Side-chain preferences of an antibody against the Sushi domain of glycerotoxin paralog 1

An alanine in a surface loop, approached by both antibody chains, marks the centre of the site examined here on the Sushi domain of glycerotoxin paralog 1 from Glycera tridactyla. All structures and outcomes below are a structural model's predictions, plausible but untested by measurement.

Target sequence: VECEPLTLANGKVQSNKGSWIFGSRALFTCDDQARSVLDGPSYITCNLDAAGLTASWSGTSPTCQN

Starting antibody Fv: VH: QVQLVQSGAEVKKPGSSVKVSCKASGYTFTNYDLNWVRQAPGQGLEYLGIIAPRLGKTNYNEKFKGRVTITADKSTSTAYMELSSLRSEDTAVYYCARVPIRPWEETGNSYVWGQGTMVTVSS VL: DVVMTQSPLSLPVTLGQPASISCRSSQSLLLDDGNTYLYWFQQRPGQSPRRLIYQVSNRASGVPDRFSGSGSGTDFTLKISRVEAEDVGVYYCMQLRDGIYTFGQGTKLEIK

The two are predicted to dock like this:
Amino acid sequence: VECEPLTLANGKVQSNKGSWIFGSRALFTCDDQARSVLDGPSYITCNLDAAGLTASWSGTSPTCQN
Amino acid sequence: QVQLVQSGAEVKKPGSSVKVSCKASGYTFTNYDLNWVRQAPGQGLEYLGIIAPRLGKTNYNEKFKGRVTITADKSTSTAYMELSSLRSEDTAVYYCARVPIRPWEETGNSYVWGQGTMVTVSS
Amino acid sequence: DVVMTQSPLSLPVTLGQPASISCRSSQSLLLDDGNTYLYWFQQRPGQSPRRLIYQVSNRASGVPDRFSGSGSGTDFTLKISRVEAEDVGVYYCMQLRDGIYTFGQGTKLEIK
């Protein structure tokens, strides 16, 4: 069971487990850290829903702000 | 306001089936999942399964897989649990319970239980 | 495959005194998402269960502050700081892991 893949405009999203399987973390970094900052969390987790049938991200993706 | 109202008591013979209903009101039916749990006389609580009404999908306790069927009718906001091949040890009060879809976002009022339905299987 | 074990199974308590109920799991309930889905329910005589505690230590709406939950990993505790007559009933811990709900056997609290 996996979460939907994420993207980050002007940044990168990496999985700590190499996939979006439940229990993984989506790690966010901005491409130009000298000129932009991450507005929002540095990671979110892929959590299993209560029924154990689907997975959802623990929160919303951040944005890269100048 | 949030209510789960279950169908009335049943008396069944061994080998037959029972279908218990659970009508939800006071909330958006597809925003929560529903558990079914039973309690034999003088015994503890036992999980049977869960339905996600938004998806029409279920997950069952392996002990009951093959005998339990859980369904939901979104148009009437009603869930159903059917247990087949009844035995005397299936005599119990059967509960439906509303549960959050995303337990990490839960607040203190997410769980609501129905009043229970006594099912008696006479030997 | 998680087994939940409560102790004691019977708990006679004098009114006004504290009570403590233990719940142990056969494997850690700390999930990869950083959450622990451990719950406590109260079932008064003749009633449906009601939830007291969610996620180890958070009181549900309307639950008096004399109820508290604690613990981590495999060991969890429900405490009642000062037992009242209305607290008579059976208390259950419950876990949620991998879409599977598992209850403990229950602890019957009685006034002696």
């Amino acid at each position: 069971v996996e979460c939907e893949p994420l993207t980050l405009a002007n940044g990168k999203v990496q999985s700590n487990k190499g996939s979006w399987i439940f229990g993984s973390r989506a790690l966010f970094t901005c491409d130009d850290q000298a000129r932009s900052v991450l507005d929002g969390p540095s990671y979110i987790t892929c959590n299993l829903d209560a029924a154990g049938l689907t997975a959802s991200w623990s929160g919303t993706s951040p944005t890269c702000q100048n | 306001q949030v209510q789960l109202v279950q169908s009335g008591a049943e008396v069944k013979k061994p080998g037959s089936s029972v279908k218990v209903s659970c009508k939800a009101s006071g909330y958006t039916f597809t925003n929560y999942d529903l558990n079914w749990v039973r309690q034999a006389p003088g015994q503890g609580l036992e999980y049977l399964g869960i339905i996600a009404p938004r998806l029409g999908k279920t997950n069952y306790n392996e002990k009951f897989k093959g005998r339990v069927t859980i369904t939901a009718d979104k148009s009437t906001s009603t869930a159903y649990m059917e247990l087949s091949s009844l035995r005397s040890e299936d005599t119990a009060v059967y509960y439906c319970a509303r549960v959050p879809i995303r337990p990490w976002e839960e607040t203190g009022n997410s769980y609501v239980w129905g009043q229970g339905t006594m099912v008696t299987v006479s030997s | 495959d998680v087994v939940m074990t409560q102790s004691p199974l019977s708990l006679p308590v004098t009114l006004g005194q504290p009570a403590s109920i233990s719940c142990r799991s056969s494997q850690s309930l700390l999930l990869d998402d950083g959450n622990t889905y451990l719950y406590w329910f109260q079932q008064r005589p003749g009633q449906s269960p009601r939830r007291l505690i969610y996620q180890v230590s958070n009181r549900a709406s309307g639950v008096p502050d004399r109820f508290s939950g604690s613990g981590s990993g495999t060991d969890f505790t429900l405490k009642i700081s000062r037992v009242e007559a209305e607290d008579v009933g059976v208390y259950y811990c419950m876990q949620l892991r991998d879409g599977i709900y598992t209850f403990g056997q229950g602890t019957k609290l009685e006034i002696k």

Heavy- and light-chain residues carry the prefixes H: and L:, target residues carry none, and numbering is sequential along each chain. Initially, the backbone of that alanine, A50, hydrogen-bonds to H:I101 and L:Y101, and that of A51 to H:N59. Each mutant is compared with the parent sequence, the best design up to that point.

(1) H:T58→A + L:D33→N + L:D98→Y alters a CDR-H2 threonine grazing L53, a CDR-L1 aspartate resting on N47, and a CDR-L3 aspartate skirting F22 and L48. The predicted binding verdict is favorable, and this becomes the parent sequence. L:N33 adds a hydrogen bond to N47, L:Y98 lies against F22 and L48, and H:A58 remains peripheral. Either light-chain change could help, but their contributions cannot be separated here.

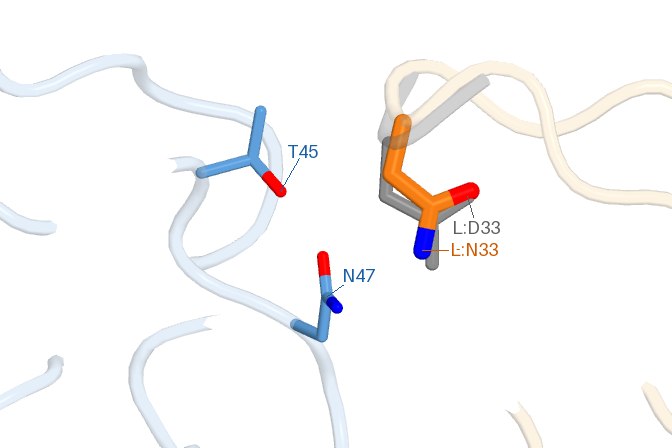
L:D33→N beside T45 and N47, with the old side chain gray, the new one orange and target residues blue. Each close-up shows one of several predicted models, with close polar atoms joined by dashes; a bond that most other predictions lack is treated as absent in the text.

(2) H:R102→K replaces a CDR-H3 arginine lying against S56. With this substitution, modelled binding stays put, and the parent is retained. Lysine only brushes D49 and S56, suggesting that arginine's closer contact is dispensable.

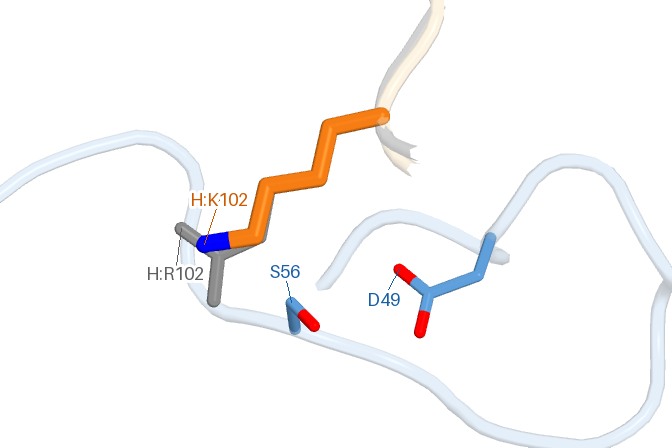
H:R102→K with D49 and S56.

(3) L:Y98→G removes the ring covering F22 and L48. The variant keeps its predicted affinity and is not adopted. Glycine hardly reaches L48 and G52, so the aromatic packing apparently contributes little, or small gains elsewhere offset its loss.

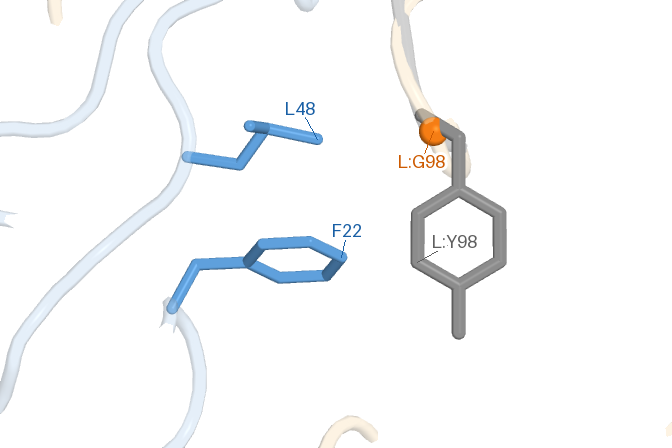
L:Y98→G with F22 and L48.

(4) H:I101→T + H:R102→K + H:E105→Q changes CDR-H3, where isoleucine meets D49 and A50, arginine meets S56, and glutamate grazes S58. Per the model, affinity probably does not change, and the parent stands. Threonine preserves both the packing against D49 and the A50 hydrogen bond, which joins two backbones and needs no particular side chain.

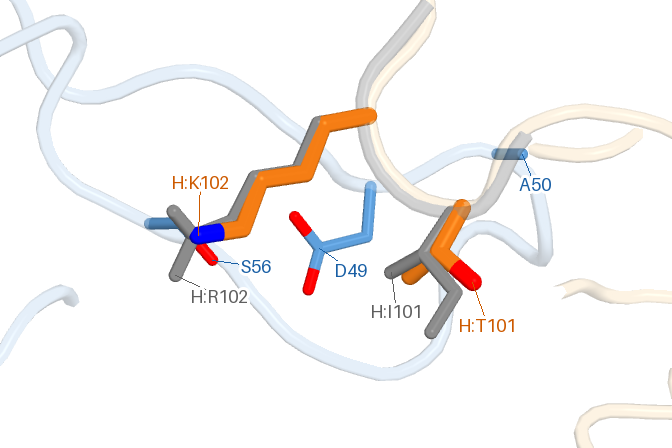
H:I101→T + H:R102→K with D49, A50 and S56.

(5) H:R102→K + L:N33→D + L:Y98→G replaces the partners of S56, of N47, and of F22 and L48, respectively. The antibody is predicted to become neither a tighter nor a weaker binder, so nothing carries forward. L:D33 still touches N47 but loses the hydrogen bond, which therefore seems of modest value.

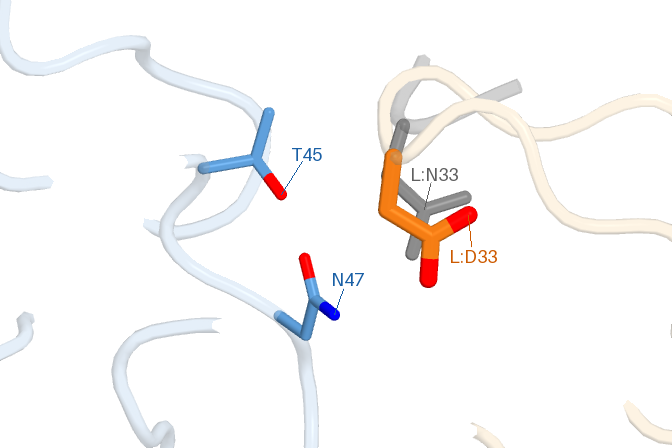
L:N33→D with T45 and N47.

(6) L:D32→L removes a CDR-L1 aspartate that forms a salt bridge with K17 and rests on G23. The computed effect on binding is neutral, leaving the parent in place. Leucine merely skims K17. The salt bridge may be worth little because water competes for both charges.

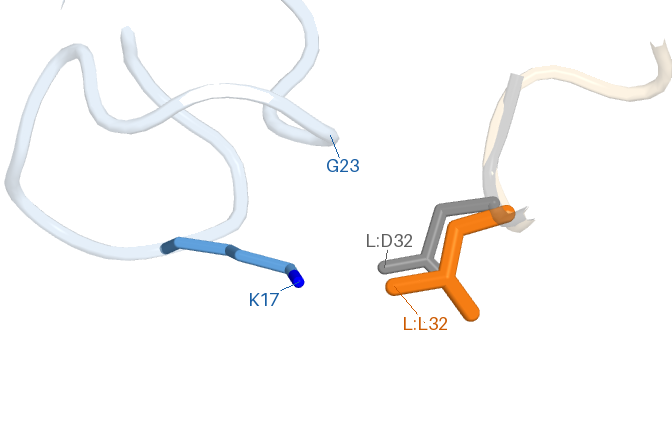
L:D32→L with K17 and G23.

(7) H:D33→F + L:N33→Y + L:Y98→P changes a CDR-H1 aspartate near A50 and A51, along with the light-chain partners of N47, F22 and L48. The predicted verdict is neutral, and the parent stays. Phenylalanine covers D49 through A51, proline touches L48, and tyrosine contacts G23, T45 and N47 while hydrogen-bonding to the L48 backbone. CDR-H3 loses contacts with D49 and S56, perhaps cancelling these gains.

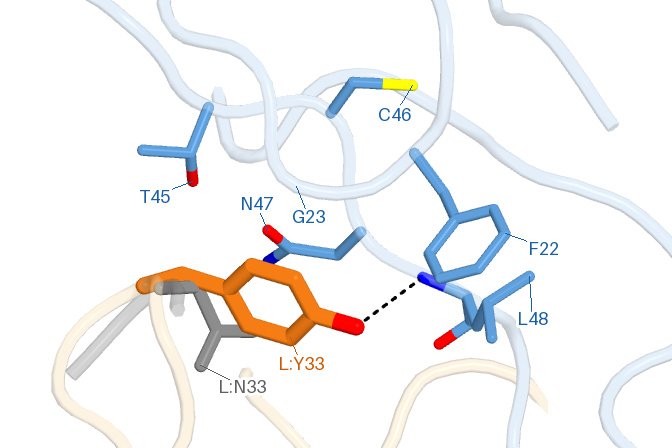
L:N33→Y with F22, G23, T45, C46, N47 and L48.

(8) H:L34→I + H:R54→D + L:Y98→D alters a noncontacting CDR-H1 leucine, a CDR-H2 arginine bordering D49 and T54, and the tyrosine on F22 and L48. Modelled binding goes down, and the mutant is set aside. Neither new heavy-chain residue engages the target, and L:D98 only grazes the hydrophobic pair. A carboxylate could be unwelcome there, near the acidic D49, or in both places.

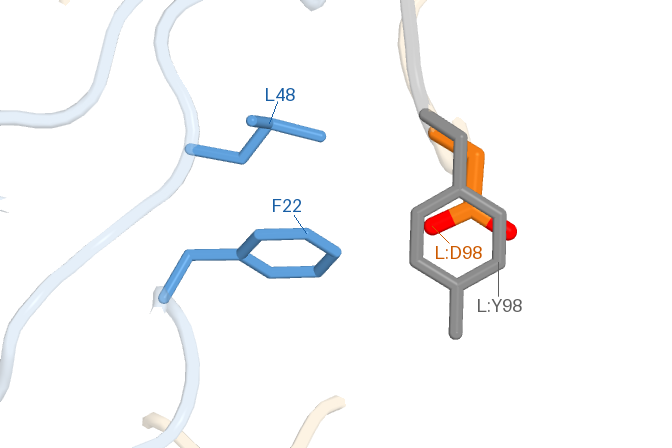
L:Y98→D with F22 and L48.

(9) H:I101→T + H:R102→K + H:E106→D changes the CDR-H3 partners of D49, A50 and S56, plus a glutamate without steady contact. The variant gains predicted affinity and becomes the parent sequence. Threonine keeps isoleucine's contacts and lysine sits loosely, while H:P103 now meets D49 and H:N59 meets L53. Comparison with mutant 4 points to H:D106, or to retaining H:E105, possibly through an effect on loop shape.

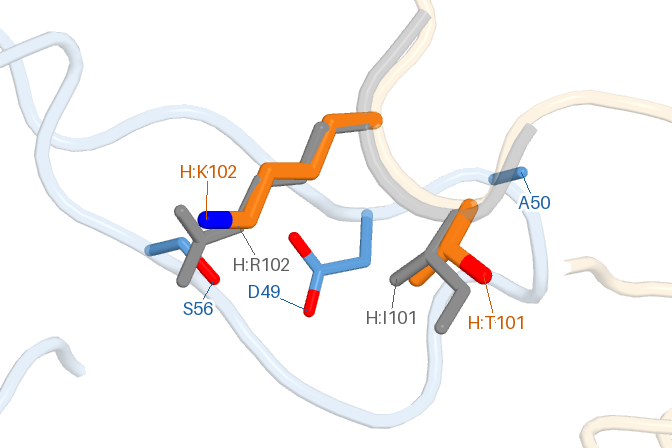
H:I101→T + H:R102→K beside D49, A50 and S56.

(10) H:T101→I + H:K102→N + L:L31→Q replaces the threonine on D49 and A50, the lysine near D49 and S56, and a noncontacting CDR-L1 leucine. Per the model, this probably lowers affinity sharply, and the parent is kept. The A50 bond survives, but H:W104 leaves S56 and S58, and D49 lies close to the like-charged H:D33. These changes may outweigh a new salt bridge between H:R54 and D49.

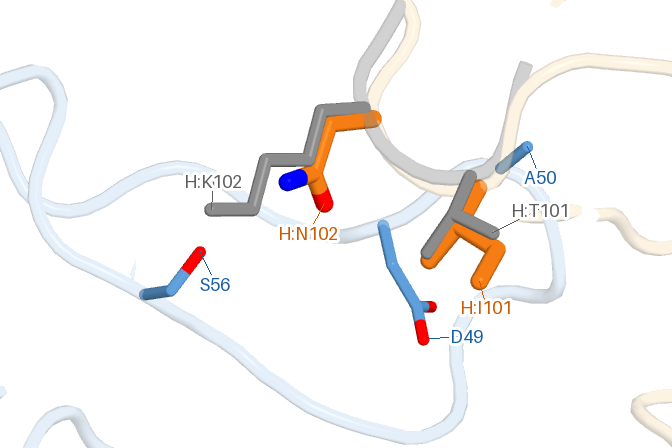
H:T101→I + H:K102→N with D49, A50 and S56.

(11) H:K57→F + H:P103→L + L:Y101→H alters a CDR-H2 lysine near L53, the CDR-H3 proline against D49 and A50, and the CDR-L3 tyrosine bonded to the A50 backbone. The antibody becomes a much weaker binder in the model, and the changes are dropped. Phenylalanine gains contact with L53 and T54, but leucine retains only A50 and histidine disengages. A loosened hold on the central loop is the likely cost.

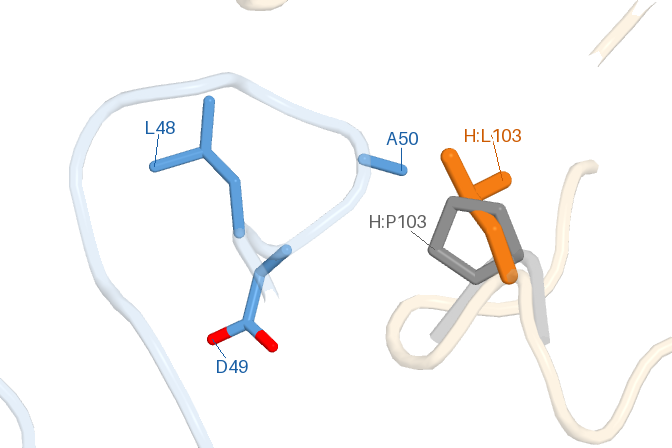
H:P103→L with L48, D49 and A50.

(12) H:D33→Y enlarges a residue that just reaches A50 and A51. The predicted effect on binding is slightly negative, so aspartate remains. Tyrosine hydrogen-bonds to D49 and covers D49 through A51, yet H:I50, H:N59 and H:T101 each lose packing. As in mutant 7, a ring here appears to trade existing contacts for new ones.

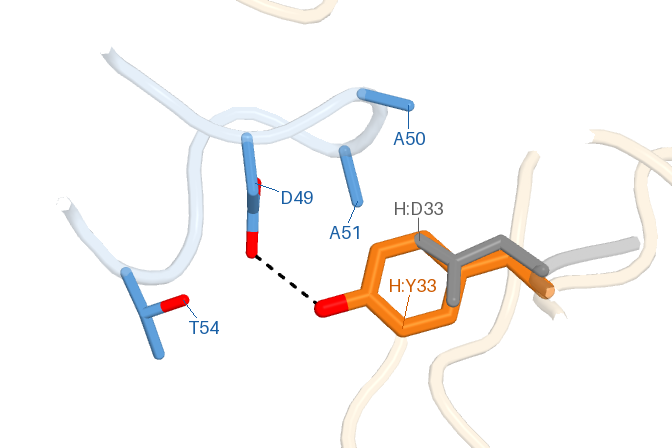
H:D33→Y with D49, A50, A51 and T54.

(13) H:K102→N + L:A60→D + L:Y101→F changes the lysine near D49 and S56, a noncontacting CDR-L2 alanine, and the tyrosine bonded to A50. The computed verdict is unfavorable, and the parent stands. Phenylalanine lacks the hydroxyl needed for that bond. Asparagine may also contribute, since here, as in mutant 10, H:W104 leaves S56 and H:D33 approaches D49.

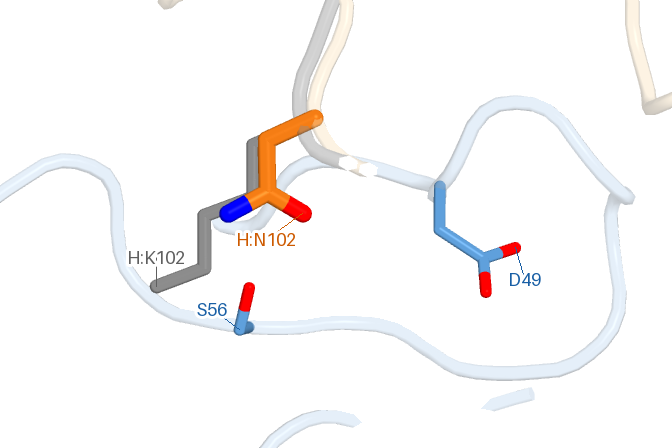
H:K102→N with D49 and S56.

(14) H:R54→H + H:A58→V + H:V99→I alters CDR-H2 residues at the fringe of D49, T54 and L53, and a CDR-H3 valine without steady contact. Predicted binding goes down steeply, and none is kept. The model cannot place the antibody reliably, so contacts offer no explanation.

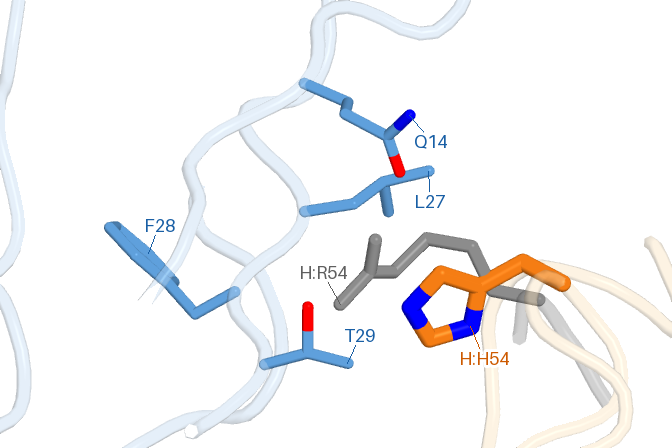
H:R54→H, with the old binder laid onto the new pose, near Q14, L27, F28 and T29.

(15) H:K57→N + H:W104→S + L:G99→I replaces the lysine near L53, the CDR-H3 tryptophan spanning N47, D49, S56 and S58, and a CDR-L3 glycine bordering L48 and A50 through G52. The variant loses much of its predicted affinity and is discarded. No dependable binding geometry emerges. Losing the broad indole or crowding the glycine's position are plausible but unresolved causes.

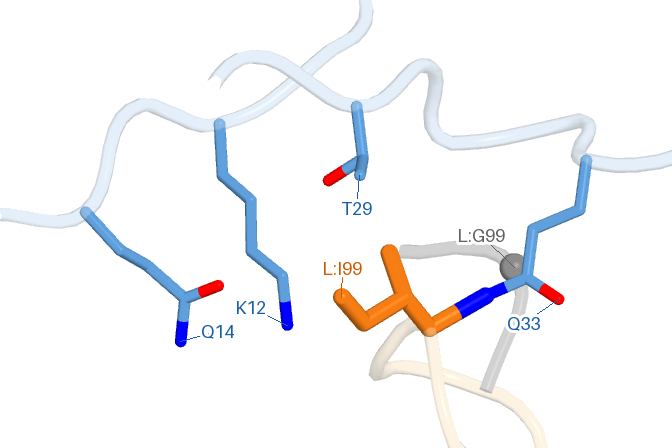
L:G99→I, with the old binder laid onto the new pose, near K12, Q14, T29 and Q33.

(16) H:K57→I + L:G99→Y + L:Y101→W changes the lysine near L53, the glycine beside the central loop, and the tyrosine bonded to A50. Per the model, affinity probably falls greatly, and the parent is retained. Isoleucine meets L53 and the new tyrosine meets G52, but tryptophan makes no steady contact. The missing A50 bond is again a likely cost, perhaps compounded by bulk.

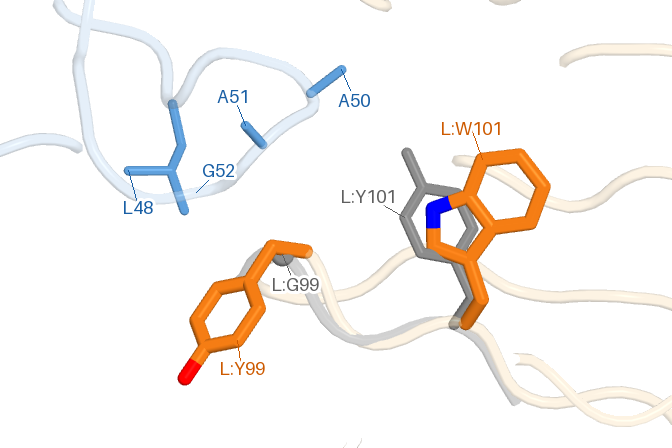
L:G99→Y + L:Y101→W with L48, A50, A51 and G52.

(17) H:T101→R + H:W104→Q + L:G99→N replaces the threonine on D49 and A50, the tryptophan reaching from N47 to S58, and the same loop-facing glycine. The antibody is expected to become a far weaker binder, and the mutant is rejected. Arginine forms a salt bridge with D49 and asparagine touches G52, but glutamine retains only N47. The new charge pair apparently cannot compensate for losing the tryptophan, the glycine or both.

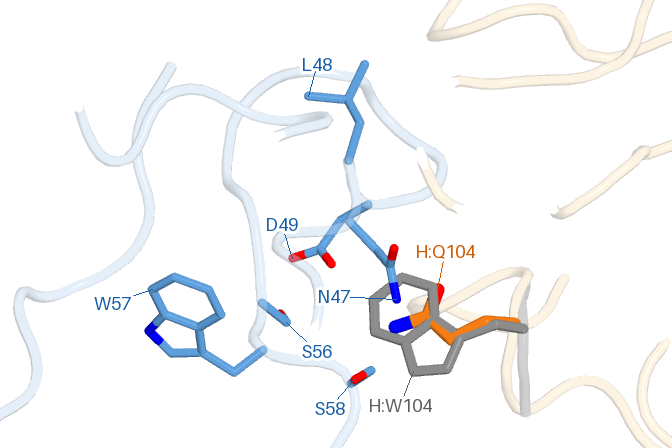
H:W104→Q with N47, L48, D49, S56, W57 and S58.

(18) L:Y98→S exchanges the ring on F22 and L48 for a small polar group. The predicted effect on binding is slightly positive, and this becomes the parent sequence. Serine only brushes L48 and G52, so contacts do not explain the gain. With glycine also tolerated, avoiding aspartate here may matter more than packing.

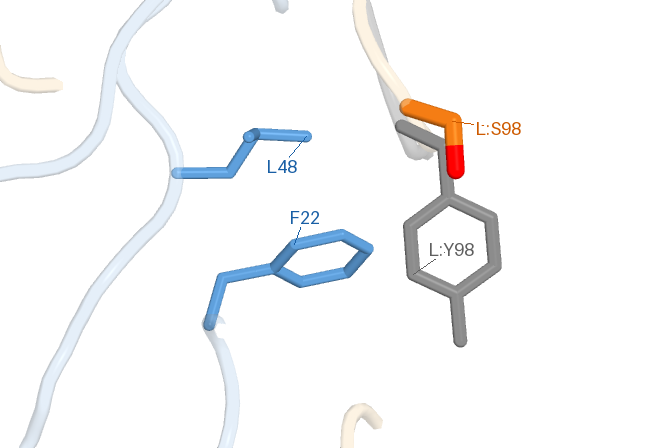
L:Y98→S with F22 and L48.

(19) L:N33→D puts a charge on the residue that touches T45 and hydrogen-bonds to N47. The modelled verdict is neutral, and asparagine stays. Aspartate keeps only the packing against N47, supporting the inference that this hydrogen bond adds little.

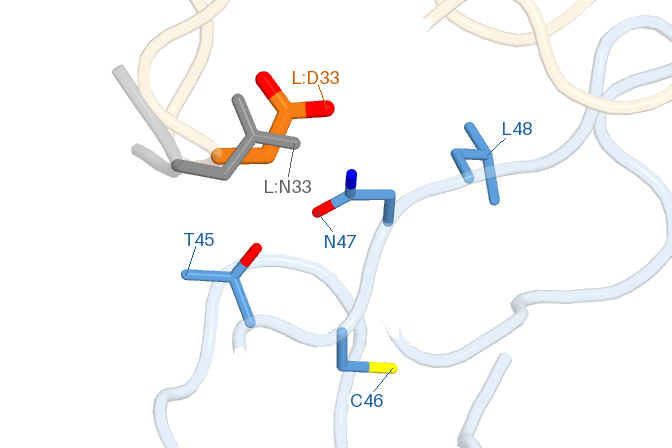
L:N33→D with T45, C46, N47 and L48.

The best design overall is mutant 18, which carries H:T58→A + H:I101→T + H:R102→K + H:E106→D + L:D33→N + L:D98→S. Its predicted binding is far better than that of the starting antibody, although confidence in the modelled interface is moderate.

Final sequence: VH: QVQLVQSGAEVKKPGSSVKVSCKASGYTFTNYDLNWVRQAPGQGLEYLGIIAPRLGKANYNEKFKGRVTITADKSTSTAYMELSSLRSEDTAVYYCARVPTKPWEDTGNSYVWGQGTMVTVSS VL: DVVMTQSPLSLPVTLGQPASISCRSSQSLLLDNGNTYLYWFQQRPGQSPRRLIYQVSNRASGVPDRFSGSGSGTDFTLKISRVEAEDVGVYYCMQLRSGIYTFGQGTKLEIK

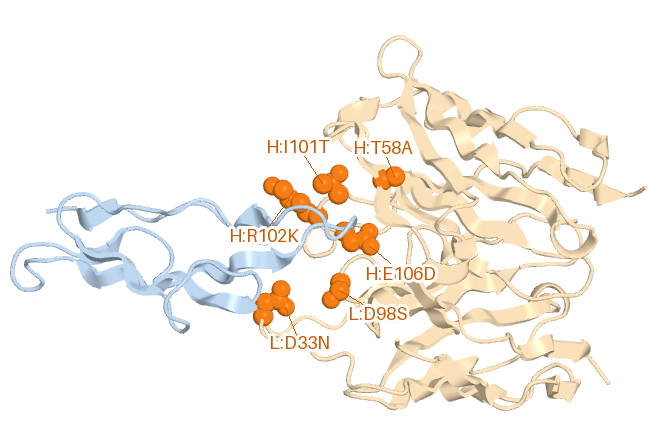
The final complex, with the target pale blue, the binder pale orange and side chains that differ from the start as orange spheres.

The predictions favor a binder that holds the target's central loop by its backbone. The L:Y101 hydroxyl and the H:T101 backbone bond to A50, H:N59 bonds to A51, and H:I50 and H:P103 supply nonpolar packing. Alongside, the large aromatic H:W104 covers N47, S56 and S58. Every mutant replacing L:Y101, H:W104 or L:G99 has weaker predicted binding, which argues for keeping tyrosine, tryptophan and glycine there, although none is changed alone.

Around this core, the predictions favor an uncharged residue such as serine at L:98, and lysine or arginine over asparagine at H:102, with H:T101, H:K102 and H:D106 best kept together. The K17 salt bridge and the N47 hydrogen bond appear optional. The changes to avoid are those that add bulk or charge pairs at the expense of core contacts and, more tentatively, acidic residues at L:98 or H:54.